Redesigning a minibinder against a putative MerR family regulator

The starting design was a helical minibinder of 77 residues, and modelling could not place it reliably on its target, a putative MerR family transcriptional regulator. All structures and shifts in binding described here came from computation, not experiment.

Target sequence: MANRDGAGRRLYAISVVAELVGTGQQNIRLYERRGLLTPERTDGGTRQYSESDLAVLRRIAELLDEGLNLAGVAKVLELEMDNARLRRQLQRARGRGASPGDGGSPQDSARAGHNDGDRPAEPTSEDVGT

Starting design: PSIEELVEIFKSVMTEGDYEYLEEVDDFQEFVEYINAIYVAEGLQGLGISKEEMYELAAELMKIAKKRKAAKAAAAQ

Predicted starting complex, target first:
């Protein structure tokens, strides 16, 4: 069962995310203490985990399964976040800039990546594409 | 590796945050679960620690955490 924060995003208790990911609660606490995860807090101080946190937890589990240690996992996660950020910056730089009127720019974000001409609808060439 | 060597390995990868948490853990099973989480997350599985060795290791680390907690309590007086 999910709660929602003041912005309407779904938030999960630690027991729920542990069950959803198949990871022990103590593992999730460790990842937080090692800086891989920064859950939000309620007004009462209770930690709650977003859909984004859930995705991070699943990614950590995958990378550990591949044989990385936590230092390696942290590095991969950092690089994946940087890659996603750079891809968004590239899309903004290739976009036509501000358009007049309401919502005139959303199409630029729908087309990703590189191309050999116009803005083709290609799958991302990044295998981790965040 | 001996239990003594395992203790030193775990001390070398544990952070102050780990100690601060573990100092407050009195339930041995919760303690063991956290130590096992470190074991997996630090990629130490190649050491081949048996379940029995994990329990012995956790018991030794628990003694260390309790000593740290006692020393903090003495210093706060």
């Amino acid at each position: 069962m999910a709660n929602r924060d003041g912005a309407g995003r779904r938030l999960y208790a630690i027991s729920v995310v542990a069950e959803l990911v198949g990871t022990g609660q103590q593992n999730i606490r460790l990842y937080e203490r090692r800086g891989l995860l920064t859950p939000e807090r309620t007004d009462g101080g209770t930690r709650q985990y977003s859909e984004s946190d859930l995705a991070v937890l699943r990614r950590i589990a995958e990378l550990l399964d591949e044989g990385l240690n936590l230092a390696g996992v942290a590095k991969v996660l950092e690089l994946e976040m940087d890659n996603a950020r750079l891809r968004r910056q590239l899309q903004r730089a290739r976009g036509r800039g501000a358009s007049p009127g309401d919502g005139g720019s959303p199409q630029d974000s729908a087309r990703a990546g590189h191309n050999d001409g116009d803005r083709p609808a290609e799958p991302t060439s990044e295998d981790v594409g965040t | 590796p001996s239990i003594e060597e395992l203790v030193e390995i775990f001390k070398s990868v544990m952070t102050e945050g780990d100690y601060e948490y573990l100092e407050e853990v009195d339930d041995f099973q919760e303690f063991v679960e956290y130590i096992n989480a470190i074991y997996v997350a630090e990629g130490l599985q190649g050491l081949g620690i048996s379940k029995e060795e994990m329990y012995e290791l956790a018991a030794e680390l628990m003694k260390i955490a309790k000593k740290r907690k006692a020393a903090k309590a003495a210093a706060a007086q």

Each mutant was built from, and compared with, the best design so far, called the template. Changes always refer to binder residues.

1. A41I, in helix 3, was inferior by the score. It replaced a methyl group with a larger, branched side chain. Neither version had a dependable pose, so no contact could explain the loss, and the starting design remained the template.

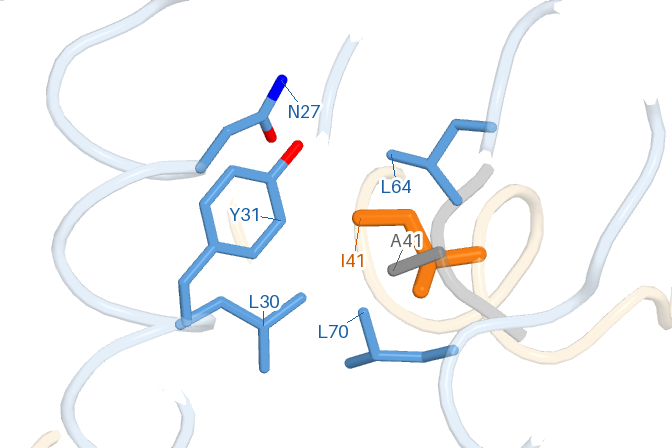
A41I near target Asn27, Leu30, Tyr31, Leu64 and Leu70, with the old side chain in gray, the new one in orange and target residues in blue. Only one of the repeated predictions is pictured each time, with dashes for its possible hydrogen bonds; the text goes by what most predictions agree on, which may be fewer bonds.

2. V13K, in helix 1, left the modelled interaction about the same. Exchanging a hydrophobic side chain for a long, positive one did not settle the binder's placement, and the change was not kept.

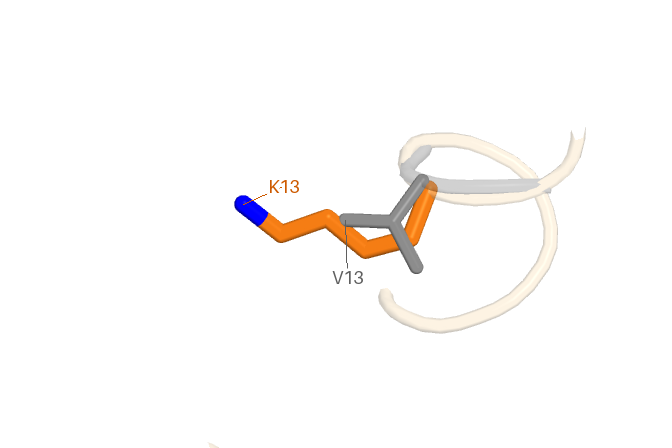
V13K, with no target residue near enough to draw.

3. With I38E, in helix 3, the modelled interaction weakened. A charged carboxylate is a poor substitute for isoleucine wherever nonpolar packing is needed, but with both poses uncertain, that explanation was only a guess. The template stayed.

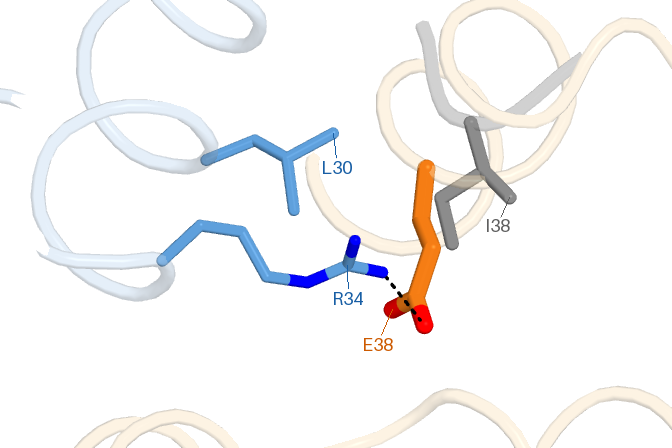
I38E beside target Leu30 and Arg34.

4. E30K, Y34R and V40M, all in helix 3, together gave a mutant that was inferior by the score and was dropped. They removed an acid and an aromatic ring, added two positive charges and lengthened a hydrophobic side chain. The pose remained unresolved, and no single change could be blamed.

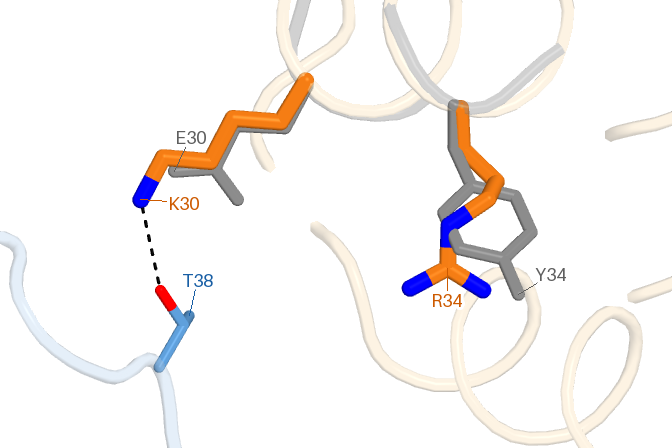
Y34R and E30K with target Thr38, the old binder laid onto the new pose.

5. E42Q, in helix 3, weakened the modelled interaction and was set aside. Glutamine has nearly the shape of glutamate but no charge, which suggested that the charge mattered, although neither design docked clearly enough to reveal a partner.

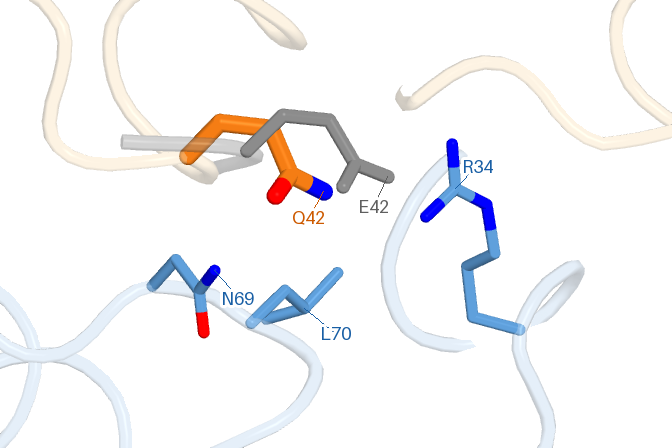
E42Q with target Arg34, Asn69 and Leu70.

6. Combining D18Y in helix 2 with Y34S and A41L in helix 3 was inferior by the score. The binder lost an acid, gained one ring, lost another and grew bulkier at position 41. Without a trustworthy pose these effects could not be untangled, and none of the changes was kept.

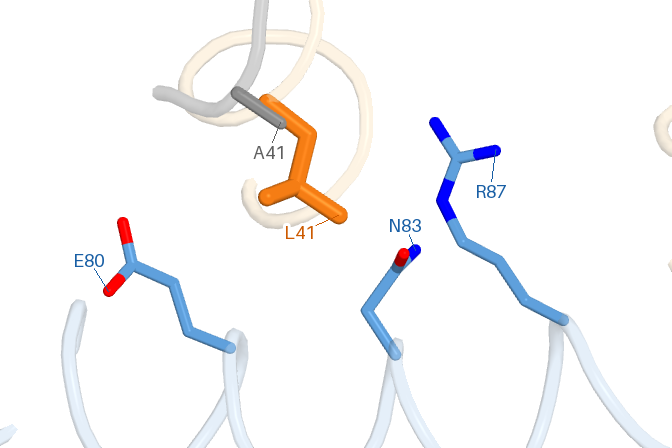
A41L with target Glu80, Asn83 and Arg87, the old binder laid onto the new pose.

7. G17S, in helix 2, strengthened the modelled interaction. The binder now had a well-defined pose, in which its Ser17 lay against target Arg33 and hydrogen-bonded to that residue's backbone. Serine supplies a hydroxyl and is less flexible than glycine, and either property may have helped. This mutant became the template.

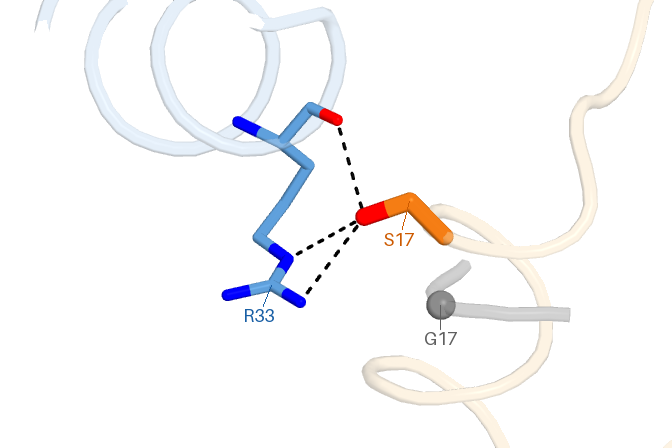
G17S next to target Arg33.

8. S50T, in a loop, made no real difference to the score. Neither serine nor threonine kept lasting contact with the target, so the extra methyl group presumably had nothing to act on. The G17S template was retained.

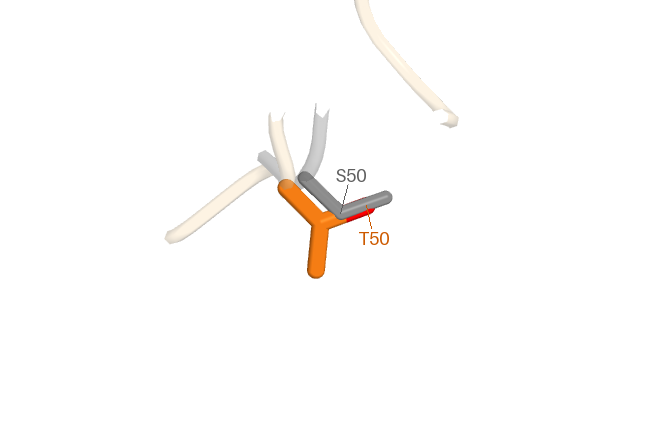
S50T, with no target residue within drawing range.

9. The modelled interaction got weaker with Y34E, in helix 3. The binder's Tyr34 had rested against target Gln26, Arg29 and Leu30, and with glutamate the pose became uncertain. Even near an arginine, a negative charge apparently could not replace the ring's broad packing surface. The change was discarded.

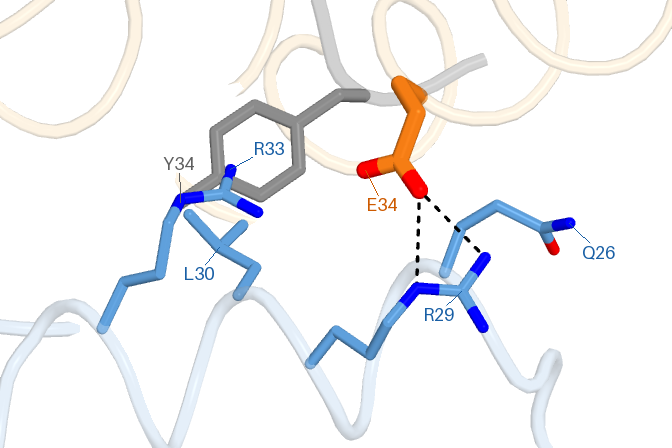
Y34E among target Gln26, Arg29, Leu30 and Arg33.

10. V13E in helix 1, with A41V and E42S in helix 3, was inferior by the score. In the template, the backbone of Val13 hydrogen-bonded to target Arg34, and Glu42 formed a salt bridge with the same arginine. Binder Ala41 nestled against target Leu70, their backbones joined by a hydrogen bond. The mutant had no reliable pose and was dropped. Losing the salt bridge was a plausible cause, but any of the three changes could have contributed.

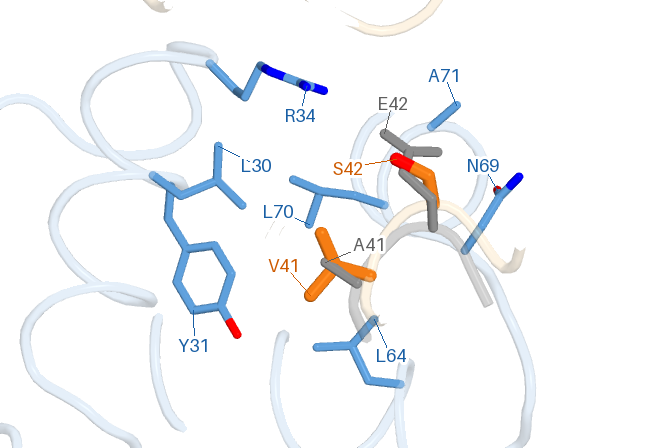
A41V and E42S near target Leu30, Arg34, Leu64, Asn69 and Leu70.

11. E42K, in helix 3, made the modelled interaction much weaker. It put a positive charge where glutamate had paired with target Arg34, and the binder lost its defined placement. Attraction had probably turned into repulsion, which would explain a larger loss than with neutral glutamine. Glu42 stayed in the template.

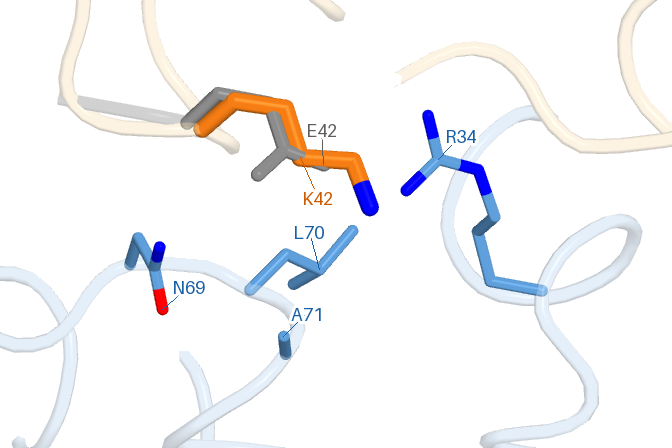
E42K with target Arg34, Asn69, Leu70 and Ala71, the mutant laid onto the earlier design's pose.

12. E42F, at the same position, was inferior by the score and was not adopted. An aromatic ring can stack on arginine, but it cannot form the salt bridge that glutamate made with target Arg34, and the pose again became doubtful. Every replacement tried here pointed to a need for negative charge.

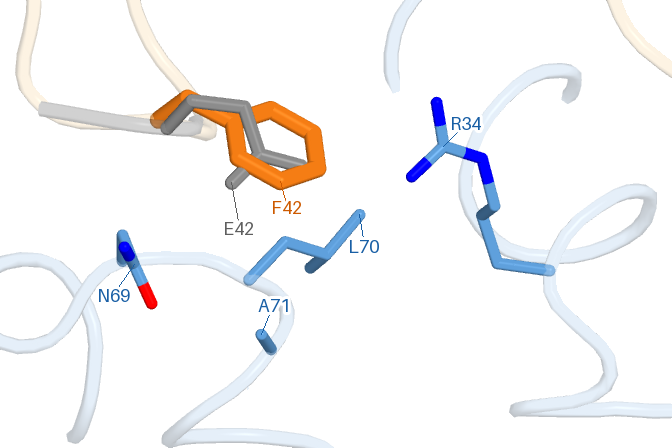
E42F with target Arg34, Asn69, Leu70 and Ala71.

13. E30D, in helix 3, was far superior by the score. Both the glutamate and the shorter aspartate only grazed target Gln26, so local contacts did not explain the gain. Elsewhere, binder Glu20 acquired a salt bridge with target Arg33, and the backbone of binder Ser17 formed a hydrogen bond to it. The shorter acid may have let the binder seat itself differently. This mutant became the template.

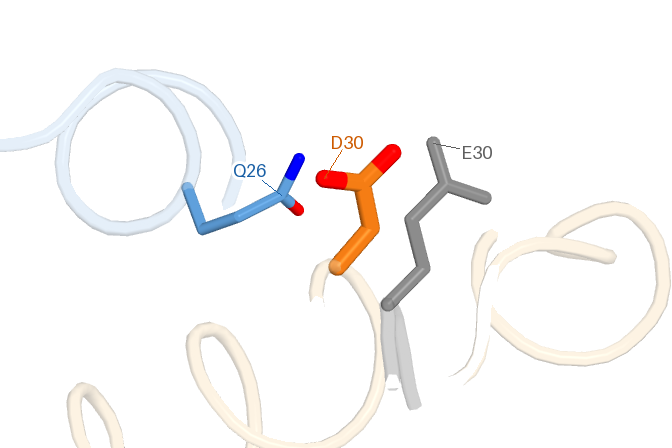
E30D beside target Gln26.

14. Y21L in helix 2, with Y34W and A37F in helix 3, greatly weakened the modelled interaction. Binder Tyr21 had hydrogen-bonded to target Gln26 and leaned on Arg29 and Arg33. Binder Tyr34 had covered target Gln26, Arg29 and Leu30, while binder Ala37 fitted against target Asn27 and Leu30. The mutant could not be placed with confidence and was rejected. Leucine lacks the hydroxyl, and the two larger side chains may have crowded the target helix, but these effects were not tested separately.

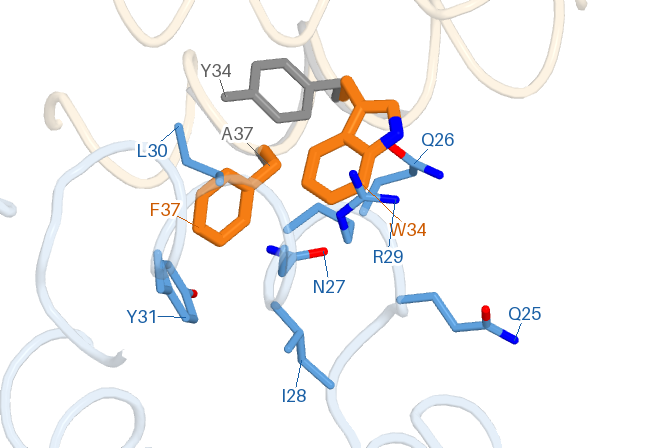
Y34W and A37F along target Gln26, Asn27, Arg29 and Leu30, the mutant laid onto the earlier design's pose.

15. E33S, in helix 3, proved inferior by the score. Serine lay against target Gln26 just as glutamate had, so the contacts offered no clear reason. Lost negative charge near an arginine-rich surface, or serine's lower preference for helices, might have been responsible. The template kept Glu33.

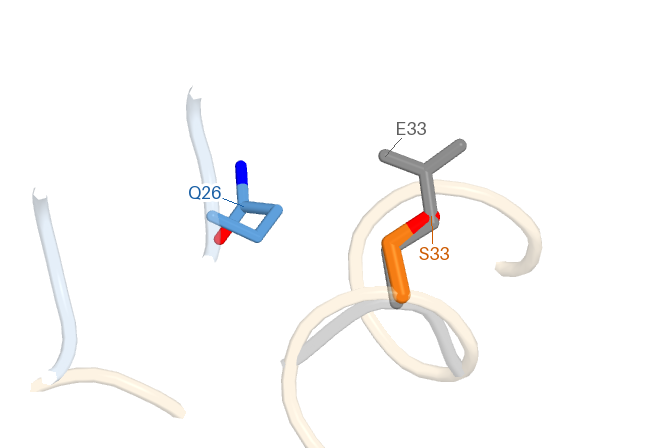
E33S against target Gln26.

16. With the loop changes M14I, T15I and V25I, the modelled interaction got stronger. Before and after, binder position 14 only brushed target Arg34, position 15 packed against it, and position 25 made no persistent contact with the target. Isoleucine might have suited the arginine's nonpolar stem or steadied the loops, but the contacts did not single out a cause. All three changes entered the template.

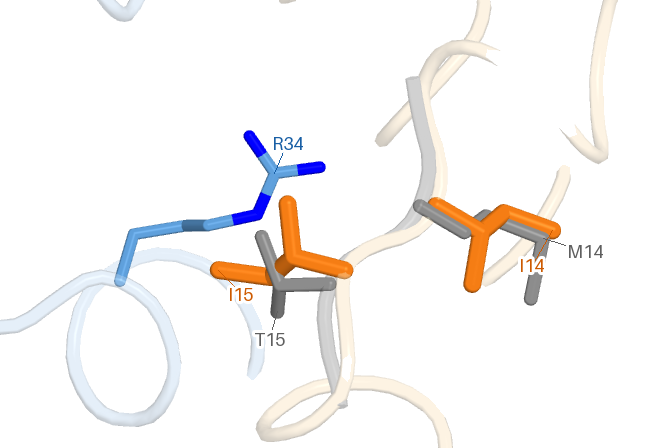
T15I and M14I near target Arg34.

17. A41F, in helix 3, was inferior by the score. Phenylalanine kept alanine's packing and backbone hydrogen bond with target Leu70, and also reached target Asn27, Tyr31 and Leu64. Binder Asp30 now pressed against target Gln26 as well. More contacts thus did not mean stronger predicted binding. Since isoleucine had also lost ground here, as had the mutants containing leucine or valine, extra bulk may have strained a close fit. Ala41 was retained.

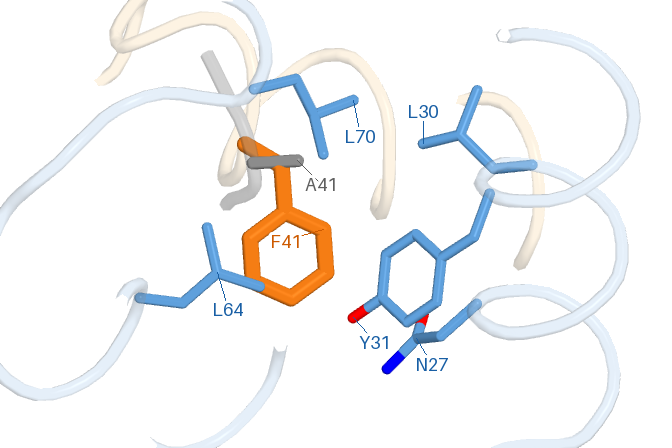
A41F among target Asn27, Leu30, Tyr31, Leu64 and Leu70.

The best design was mutant 16, carrying M14I, T15I, G17S, V25I and E30D. It was far superior to the starting design by the score, and its interface was predicted with confidence.

Final design: PSIEELVEIFKSVIIESDYEYLEEIDDFQDFVEYINAIYVAEGLQGLGISKEEMYELAAELMKIAKKRKAAKAAAAQ

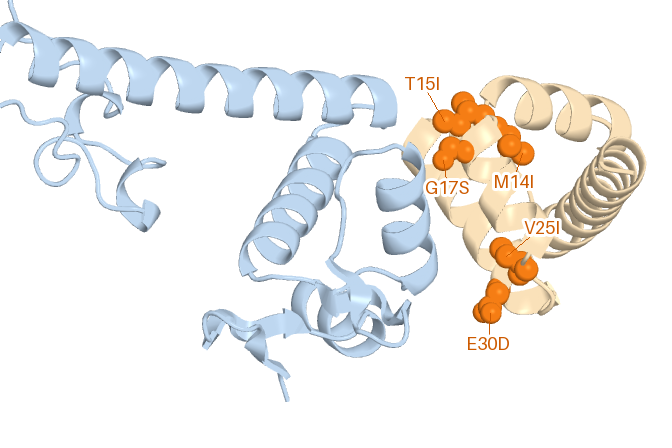
The final complex, with the target in pale blue, the binder in pale orange and side chains that differ from the start as orange spheres.

Against this target, the predictions favor a binder that surrounds two exposed arginines with acids and hydrogen-bonding groups. Target Arg34 formed salt bridges with binder Asp18 and Glu42, hydrogen-bonded to the backbone of Val13 and packed against Ile15. Target Arg33 paired with binder Glu20 and made several hydrogen bonds with Ser17. Of the acids in these bridges, Glu42 had the most direct support.

Alongside these polar contacts, the predictions favor close packing. The binder's Tyr21 and Tyr34 spread their rings over target Gln26, Arg29 and Arg33, with Tyr21 hydrogen-bonding to Gln26. Target Leu30 was covered by binder Tyr34, Ile38 and the small Ala37, while binder Ala41 lay close enough to target Leu70 for their backbones to bond. At the edge near target Gln26, the binder did best with aspartate at 30 and glutamate at 33. The isoleucines at 14, 15 and 25 were supported only as a group.

The predictions disfavor removing or especially reversing the charge at binder position 42, putting an acid at 34 or 38, and enlarging Ala41, even when a larger side chain touches more of the target.